Minibinder design against the small oxygenase component of salicylate 5-hydroxylase

The target is the small oxygenase component of salicylate 5-hydroxylase from Pseudomonadota, or possibly one domain of it. The site comprises a helix, the loop that follows it, the edge of a strand and a loop near the C-terminus.

Target sequence: MTTYRIDVEVRFEIEDLYAEYADVLDTEELERWPKLFVADAFYDVIPRENYERDMPLAIMRCESRAMMQDRVRAIRETLMFEPRFLRHLISSIRITANGSDEFDVTANYAVLETLSDEMTKVLNAGRYVDKLVREDGKLRFKQKRCVYDSSVVPNSLVYPI

Starting design, an 80-residue minibinder: SLAQIILIEAILQRLREMKASGRTTKREAYEMVLAMLLNAGEYEILKRVAPVAKKYLKIEDVGEYIDVLIDKLEEIKGEQ

This is the structural model for those sequences.
């Protein structure tokens, strides 16, 4: 892979995609979430230990945009409590260009959660290990791996990270 | 299927633990069930549990609410 200095416009475009990603999830506009991905994209939420050992066990796994759409539909049909407030904090974005249309991106993330009458807590934290591609002039995720730091398997992750 | 029975048993065990703890809310109980079924891709089972969970949401006692979820999951397990 060849690493170059990133055109400032491309860097802003990538940062805008991550800002949009956070906004889509934080405002619970879940139907927009799969649209940030290409049709054959891969998404998972995986413990750091399994990721580092190349073990396949993940908490969430979608192997296509269609599977993400199915998940969103299932959530919409079965969620019955008031929405929780989520806040995605995404930082330390590092970019490697693989030509003009493909990018390997890592970033730190923390997702804060606030339920009614409860203090804000950290729901999940870790690193995004992502691949972006340009599709029809627009950057989309080809891969998003949410590699989280906790060794404890969370039982109640419903919304995408 | 055997995989579905194993999953339902795991969910039932967690519900019994939550009930015994006395520190769980109805939201926590239901959302645990939702997450485990959703993440396992058991959307058809989830579609059967969710209406029952909604129907009995006004039950004040959390233990009784958890029993409603347990009863429904036991029913589905018996059909597998």
């Amino acid at each position: 892979m060849t690493t170059y200095r990133i055109d400032v416009e491309v860097r802003f475009e990538i940062e805008d995609l991550y800002a949009e990603y956070a906004d889509v999830l934080d405002t619970e506009e879940l139907e927009r979430w799969p649209k940030l991905f290409v049709a054959d994209a891969f998404y998972d939420v995986i413990p750091r230990e399994n990721y580092e050992r190349d073990m396949p066990l993940a908490i969430m796994r979608c192997e296509s945009r269609a599977m993400m759409q199915d998940r969103v539909r299932a959530i919409r049909e079965t969620l019955m409590f008031e929405p929780r407030f989520l806040r995605h904090l995404i930082s330390s974005i590092r970019i490697t260009a693989n030509g003009s249309d493909e990018f390997d991106v890592t970033a730190n993330y923390a997702v804060l959660e606030t339920l009614s009458d409860e203090m804000t807590k950290v729901l999940n934290a870790g690193r995004y290990v992502d691949k972006l591609v340009r599709e029809d002039g627009k950057l989309r995720f080809k891969q998003k791996r949410c590699v989280y730091d906790s060794s404890v398997v969370p039982n109640s992750l419903v919304y995408p990270i | 299927s055997l995989a579905q029975i194993i999953l339902i048993e795991a969910i039932l065990q967690r519900l019994r633990e939550m009930k015994a703890s006395g520190r769980t809310t109805k939201r926590e109980a239901y959302e645990m069930v939702l997450a485990m079924l959703l993440n396992a891709g058991e959307y058809e089972i989830l579609k059967r549990v969710a209406p029952v969970a909604k129907k009995y949401l006004k039950i004040e006692d959390v233990g009784e609410y958890i029993d409603v979820l347990i009863d429904k999951l036991e029913e589905i397990k018996g059909e597998q």

The binder's second and third helices supply most of the starting interface, meeting target residues from Asp70 to Arg84 and from Asn155 to Val158. Every structure and every effect on binding described here is a computational prediction rather than a measurement.

The first variant, Tyr30Phe, changes a second-helix residue that hydrogen-bonds to the backbone of target Thr78 and rests against target Met80 and Phe81. Predicted affinity falls sharply relative to the starting design. Phenylalanine keeps only the Phe81 contact, and binder Arg27, Lys47 and Ala53 each lose an interaction too. The hydroxyl probably anchors the ring and helps position the surrounding interface.

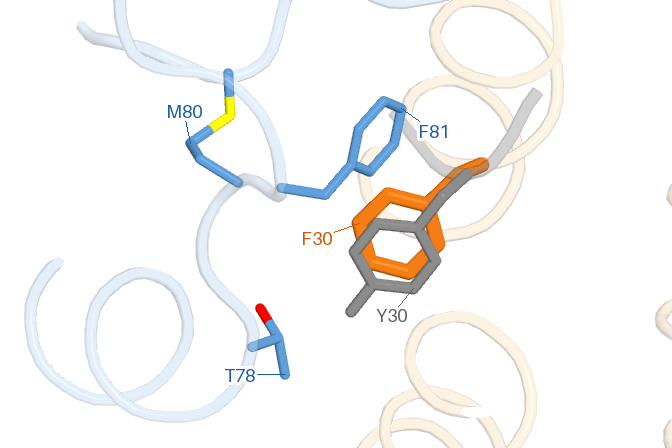
Tyr30Phe beside target Thr78, Met80 and Phe81, with the old side chain gray, the new one orange and target residues blue. Here and below, any dashes link polar atoms that lie close in one sampled model; the description keeps to bonds found in a majority of the models.

Leu34Val/Ala35Glu/Asn39Gln also alters the second helix, where Leu34 touches target Val158, Ala35 touches target Ser156, and Asn39 meets target Met60 and hydrogen-bonds to target Arg71. This variant is flagged as probably far looser than the starting design. Val34 adds target Leu79 and Glu35 forms a salt bridge with Arg71, but Gln39 only grazes its neighbours, and binder Leu38, Tyr43 and Lys47 lose contacts with the target helix. That loosening may outweigh the gains, though no single change can be blamed.

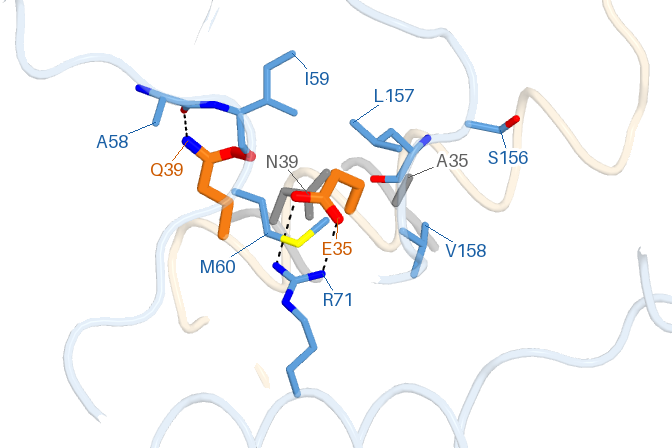
Asn39Gln and Ala35Glu with target Ile59, Met60, Arg71, Ser156 and Val158.

Arg27His replaces a residue that lies against target Phe81 and hydrogen-bonds to the backbone of target Glu82, close to the like charge of target Arg84. All told, the variant is predicted to bind more weakly. Histidine hardly reaches Phe81 and loses the hydrogen bond, suggesting that arginine's reach is worth any repulsion.

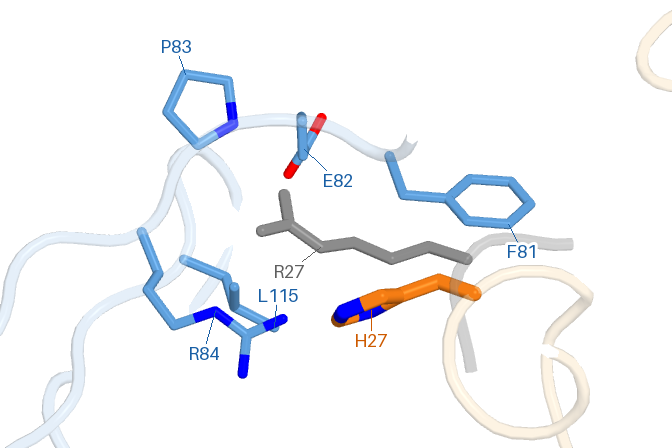
Arg27His near target Phe81, Glu82 and Arg84.

Leu34Arg swaps the leucine touching target Val158 for a long, charged side chain. Computed against the running best, still the starting design, the outcome is positive for binding, and the change is kept. Arginine lies along target Thr78 and hydrogen-bonds to its side chain and to the backbone of both Thr78 and target Ile75. Helix ends expose backbone carbonyls, and arginine's several donors probably satisfy those at the end of this target helix.

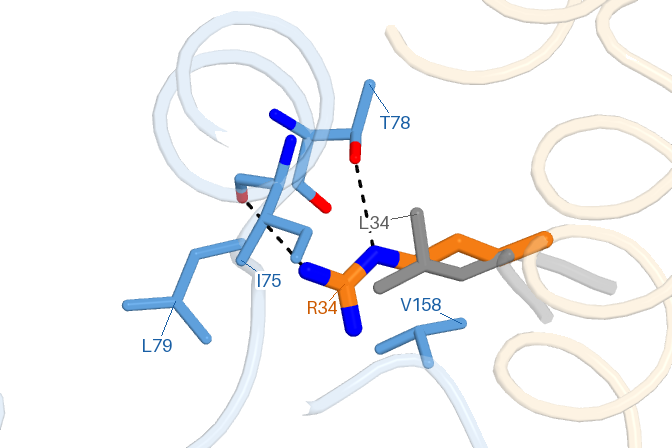
Leu34Arg among target Ile75, Thr78, Leu79 and Val158.

Leu57Lys changes a binder loop residue that sits against target Met80 and Phe81. With it, the binder is expected to hold the target about as well as before, so leucine stays. Lysine keeps both contacts and adds a hydrogen bond to the Met80 backbone. Its carbon chain probably stands in for leucine, while the extra bond gains little in competition with water.

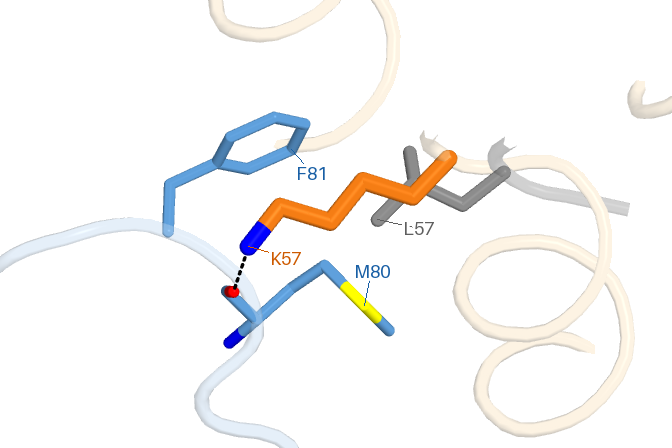
Leu57Lys beside target Met80 and Phe81.

Tyr43Lys, in the third helix, replaces a ring that covers target Asp70 and Ala74. Predicted affinity goes down. Lysine forms a salt bridge with Asp70 and still touches Ala74, and binder Arg34 picks up target Val158, but binder Leu38 loses target Ala74 and Ile75. The charge pair apparently cannot make up for the broad ring and the packing it supports.

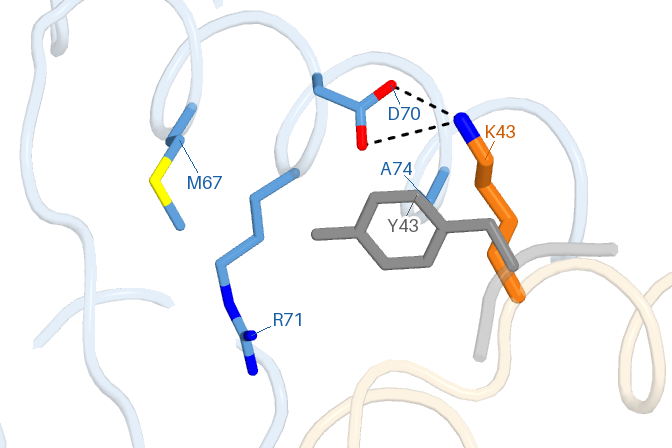
Tyr43Lys with target Asp70, Arg71 and Ala74.

Met18Gln alters a first-helix residue that only brushes target Asn155. The variant is flagged as probably indistinguishable from the running best and is not kept. Glutamine stays just as marginal, which likely explains the indifference.

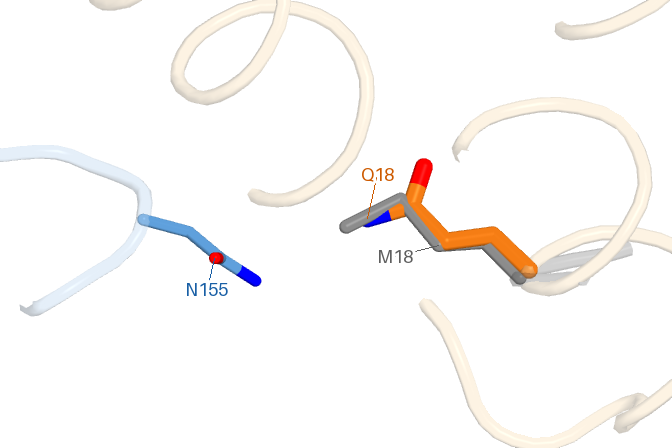
Met18Gln near target Asn155.

Arg14Glu/Met36Arg/Ile59Leu spans the binder's first helix, second helix and a loop. Arg14 has only a glancing contact with target Asn155, and the other two have no persistent contact. Overall, this variant is predicted to bind more strongly, and all three changes carry forward. Glu14 hydrogen-bonds to Asn155, plausibly as an acceptor, while Arg36 and Leu59 remain out of contact. The new bond is the visible candidate, but this variant cannot apportion credit.

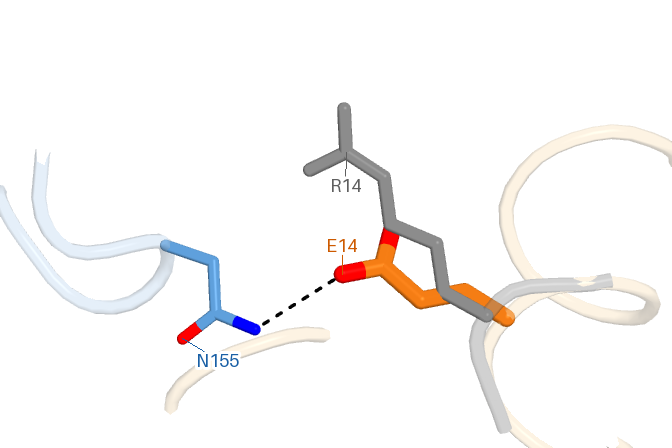
Arg14Glu beside target Asn155.

Ala3Arg changes a first-helix position with no lasting hold on the target. The computed outcome is flat for binding, and alanine stays. Arginine finds no partner either, as is reasonable so far from the site.

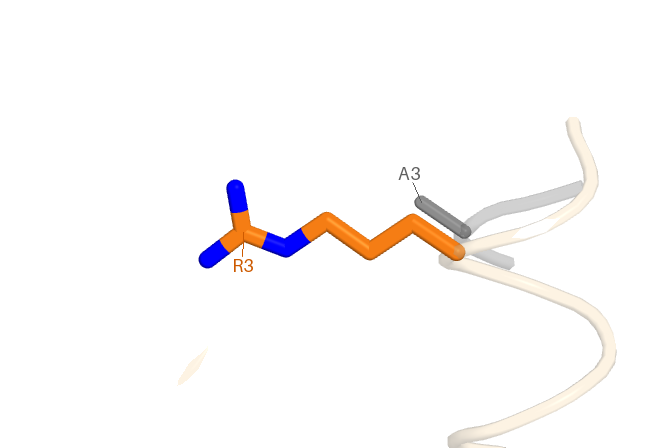
Ala3Arg, with no target residue close enough to be drawn.

Arg34Phe puts an aromatic ring in place of the arginine that hydrogen-bonds to target Ile75 and Thr78. With it, the binder is expected to bind much less avidly. The ring touches target Ile75, Thr78, Leu79 and Val158, and binder Tyr43 gains target Arg71, but the hydrogen bonds from position 34 are gone. Covering the helix end without satisfying its polar groups is probably costly.

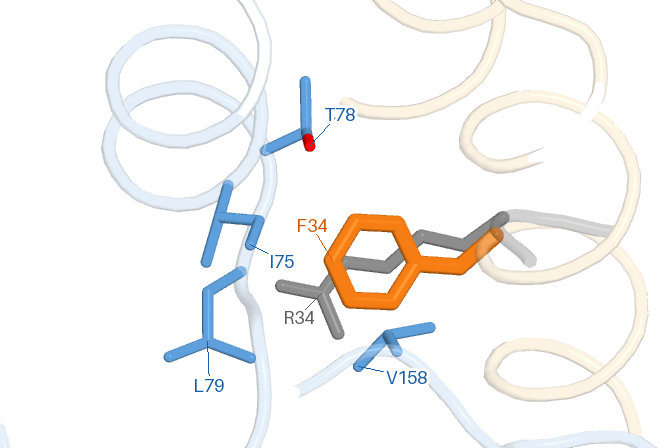
Arg34Phe among target Ile75, Thr78, Leu79 and Val158.

Glu14Ser shortens the binder side chain that hydrogen-bonds to target Asn155. Predicted affinity drops. Serine makes no stable contact, presumably because it cannot reach. This supports a contribution from Glu14 itself, while leaving the roles of binder Arg36 and Leu59 open.

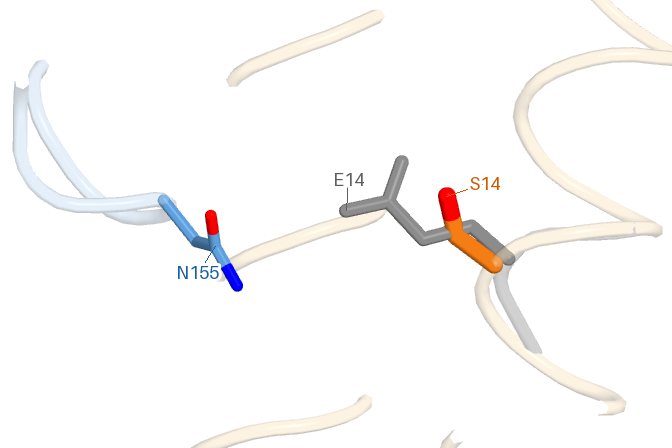
Glu14Ser near target Asn155.

Leu38Ile/Asn39Arg/Tyr43Leu changes three residues facing the target helix. In the running best, Leu38 contacts target Arg71, Ala74, Ile75 and Val158, Asn39 hydrogen-bonds to Arg71 and the backbone of target Leu157, and Tyr43 covers target Asp70 and Ala74. The variant is flagged as probably far looser. Ile38 trades packing against Arg71 for a hydrogen bond from its own backbone, and Leu43 keeps tyrosine's partners. Arg39 gives up Arg71, instead touching target Ile59 and Met60 and bonding to the backbone of target Pro154 and Leu157. A positive charge near Arg71 or the missing ring could hurt, but the contacts do not clearly explain so large a loss.

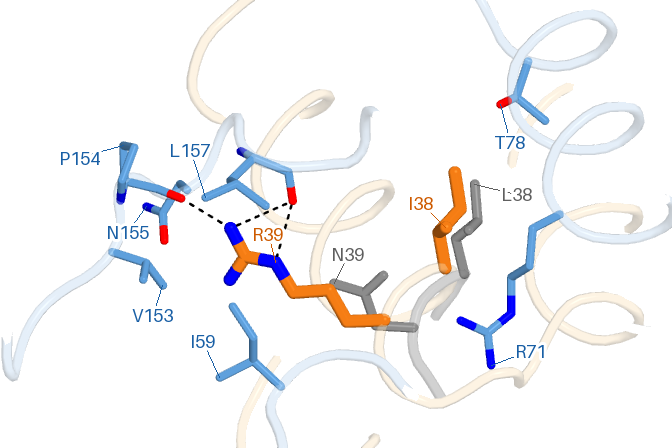
Asn39Arg and Leu38Ile with target Ile59, Arg71, Pro154 and Leu157.

Arg34Tyr offers a ring with a hydroxyl in place of arginine's bonds to target Ile75 and Thr78. On balance, it is predicted to bind more weakly. Tyrosine hydrogen-bonds to Thr78 and the backbone of target Leu79, and touches target Phe81 and Val158. Despite some new contacts elsewhere, including a salt bridge from binder Arg27 to target Glu118, Arg27 loses its usual loop contacts and binder Tyr30 loses its backbone bond. The hydroxyl may explain the smaller predicted penalty than with phenylalanine, but the ring seems to disturb its neighbours.

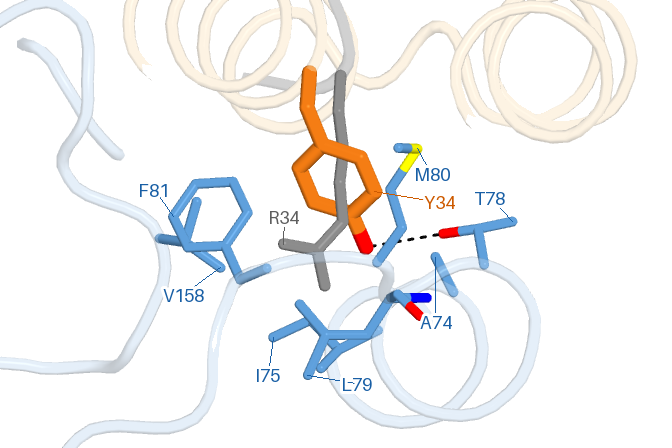
Arg34Tyr with target Ile75, Thr78, Leu79, Phe81 and Val158.

Glu31Ser replaces a second-helix residue that forms a salt bridge with target Arg84 and touches target Ser156. The computed outcome is negative for binding. Serine merely skims target Asn155 and Ser156, and binder Arg27 loses its bond to the target Glu82 backbone. Glutamate probably both holds Arg84 and eases its repulsion of Arg27.

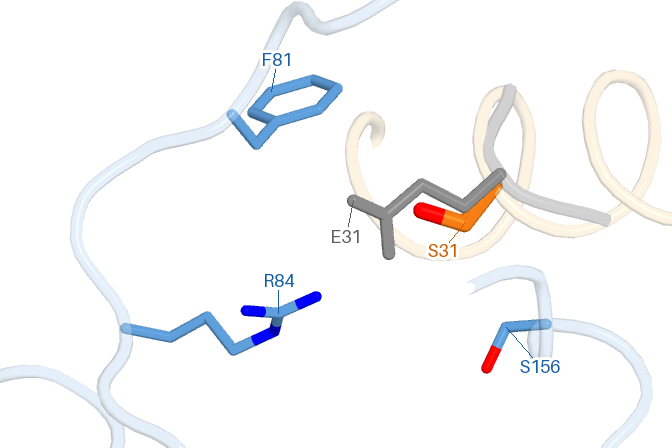
Glu31Ser near target Phe81, Arg84 and Ser156.

Lys47Tyr changes a third-helix residue that began in a salt bridge with target Glu77 but hardly touches it in the running best. With this change, the binder is expected to bind more avidly, and it is kept. Tyrosine settles against target Ala74 and Thr78, likely replacing a loose charge pair with steadier packing on these small side chains.

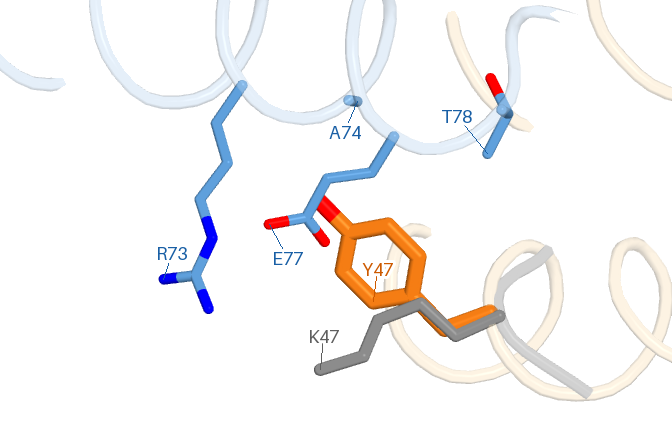
Lys47Tyr with target Ala74, Glu77 and Thr78.

The best design overall carries Arg14Glu/Leu34Arg/Met36Arg/Lys47Tyr/Ile59Leu. It is predicted to bind far better than the starting design, with a confidently modelled interface.

Final sequence: SLAQIILIEAILQELREMKASGRTTKREAYEMVRARLLNAGEYEILYRVAPVAKKYLKLEDVGEYIDVLIDKLEEIKGEQ

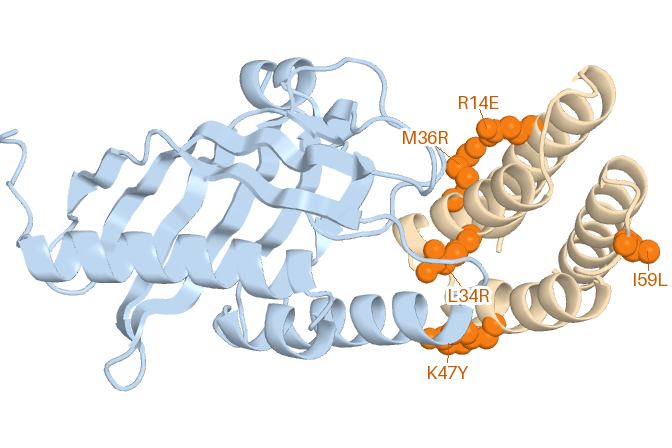
The final complex, with the target pale blue, the binder pale orange and side chains that differ from the start as orange spheres.

The predictions favor a binder that hydrogen-bonds to the end of the target helix and its following loop: arginine at binder position 34 for target Ile75 and Thr78, tyrosine at 30 for the Thr78 backbone, and arginine at 27 for target Phe81 and Glu82. They favor tyrosines at binder positions 43 and 47 over the helix face around target Ala74, and glutamates at 31 and 14 reaching target Arg84 and Asn155. Binder Leu38 and Asn39 are sensible to retain near target Arg71, though neither was changed alone, while positions 3, 18 and 57 tolerate the substitutions tried. The predictions argue against aromatic rings at binder position 34, removing the hydroxyl at 30, shortening the side chains at 14, 27 or 31, and trading the ring at 43 for a salt bridge.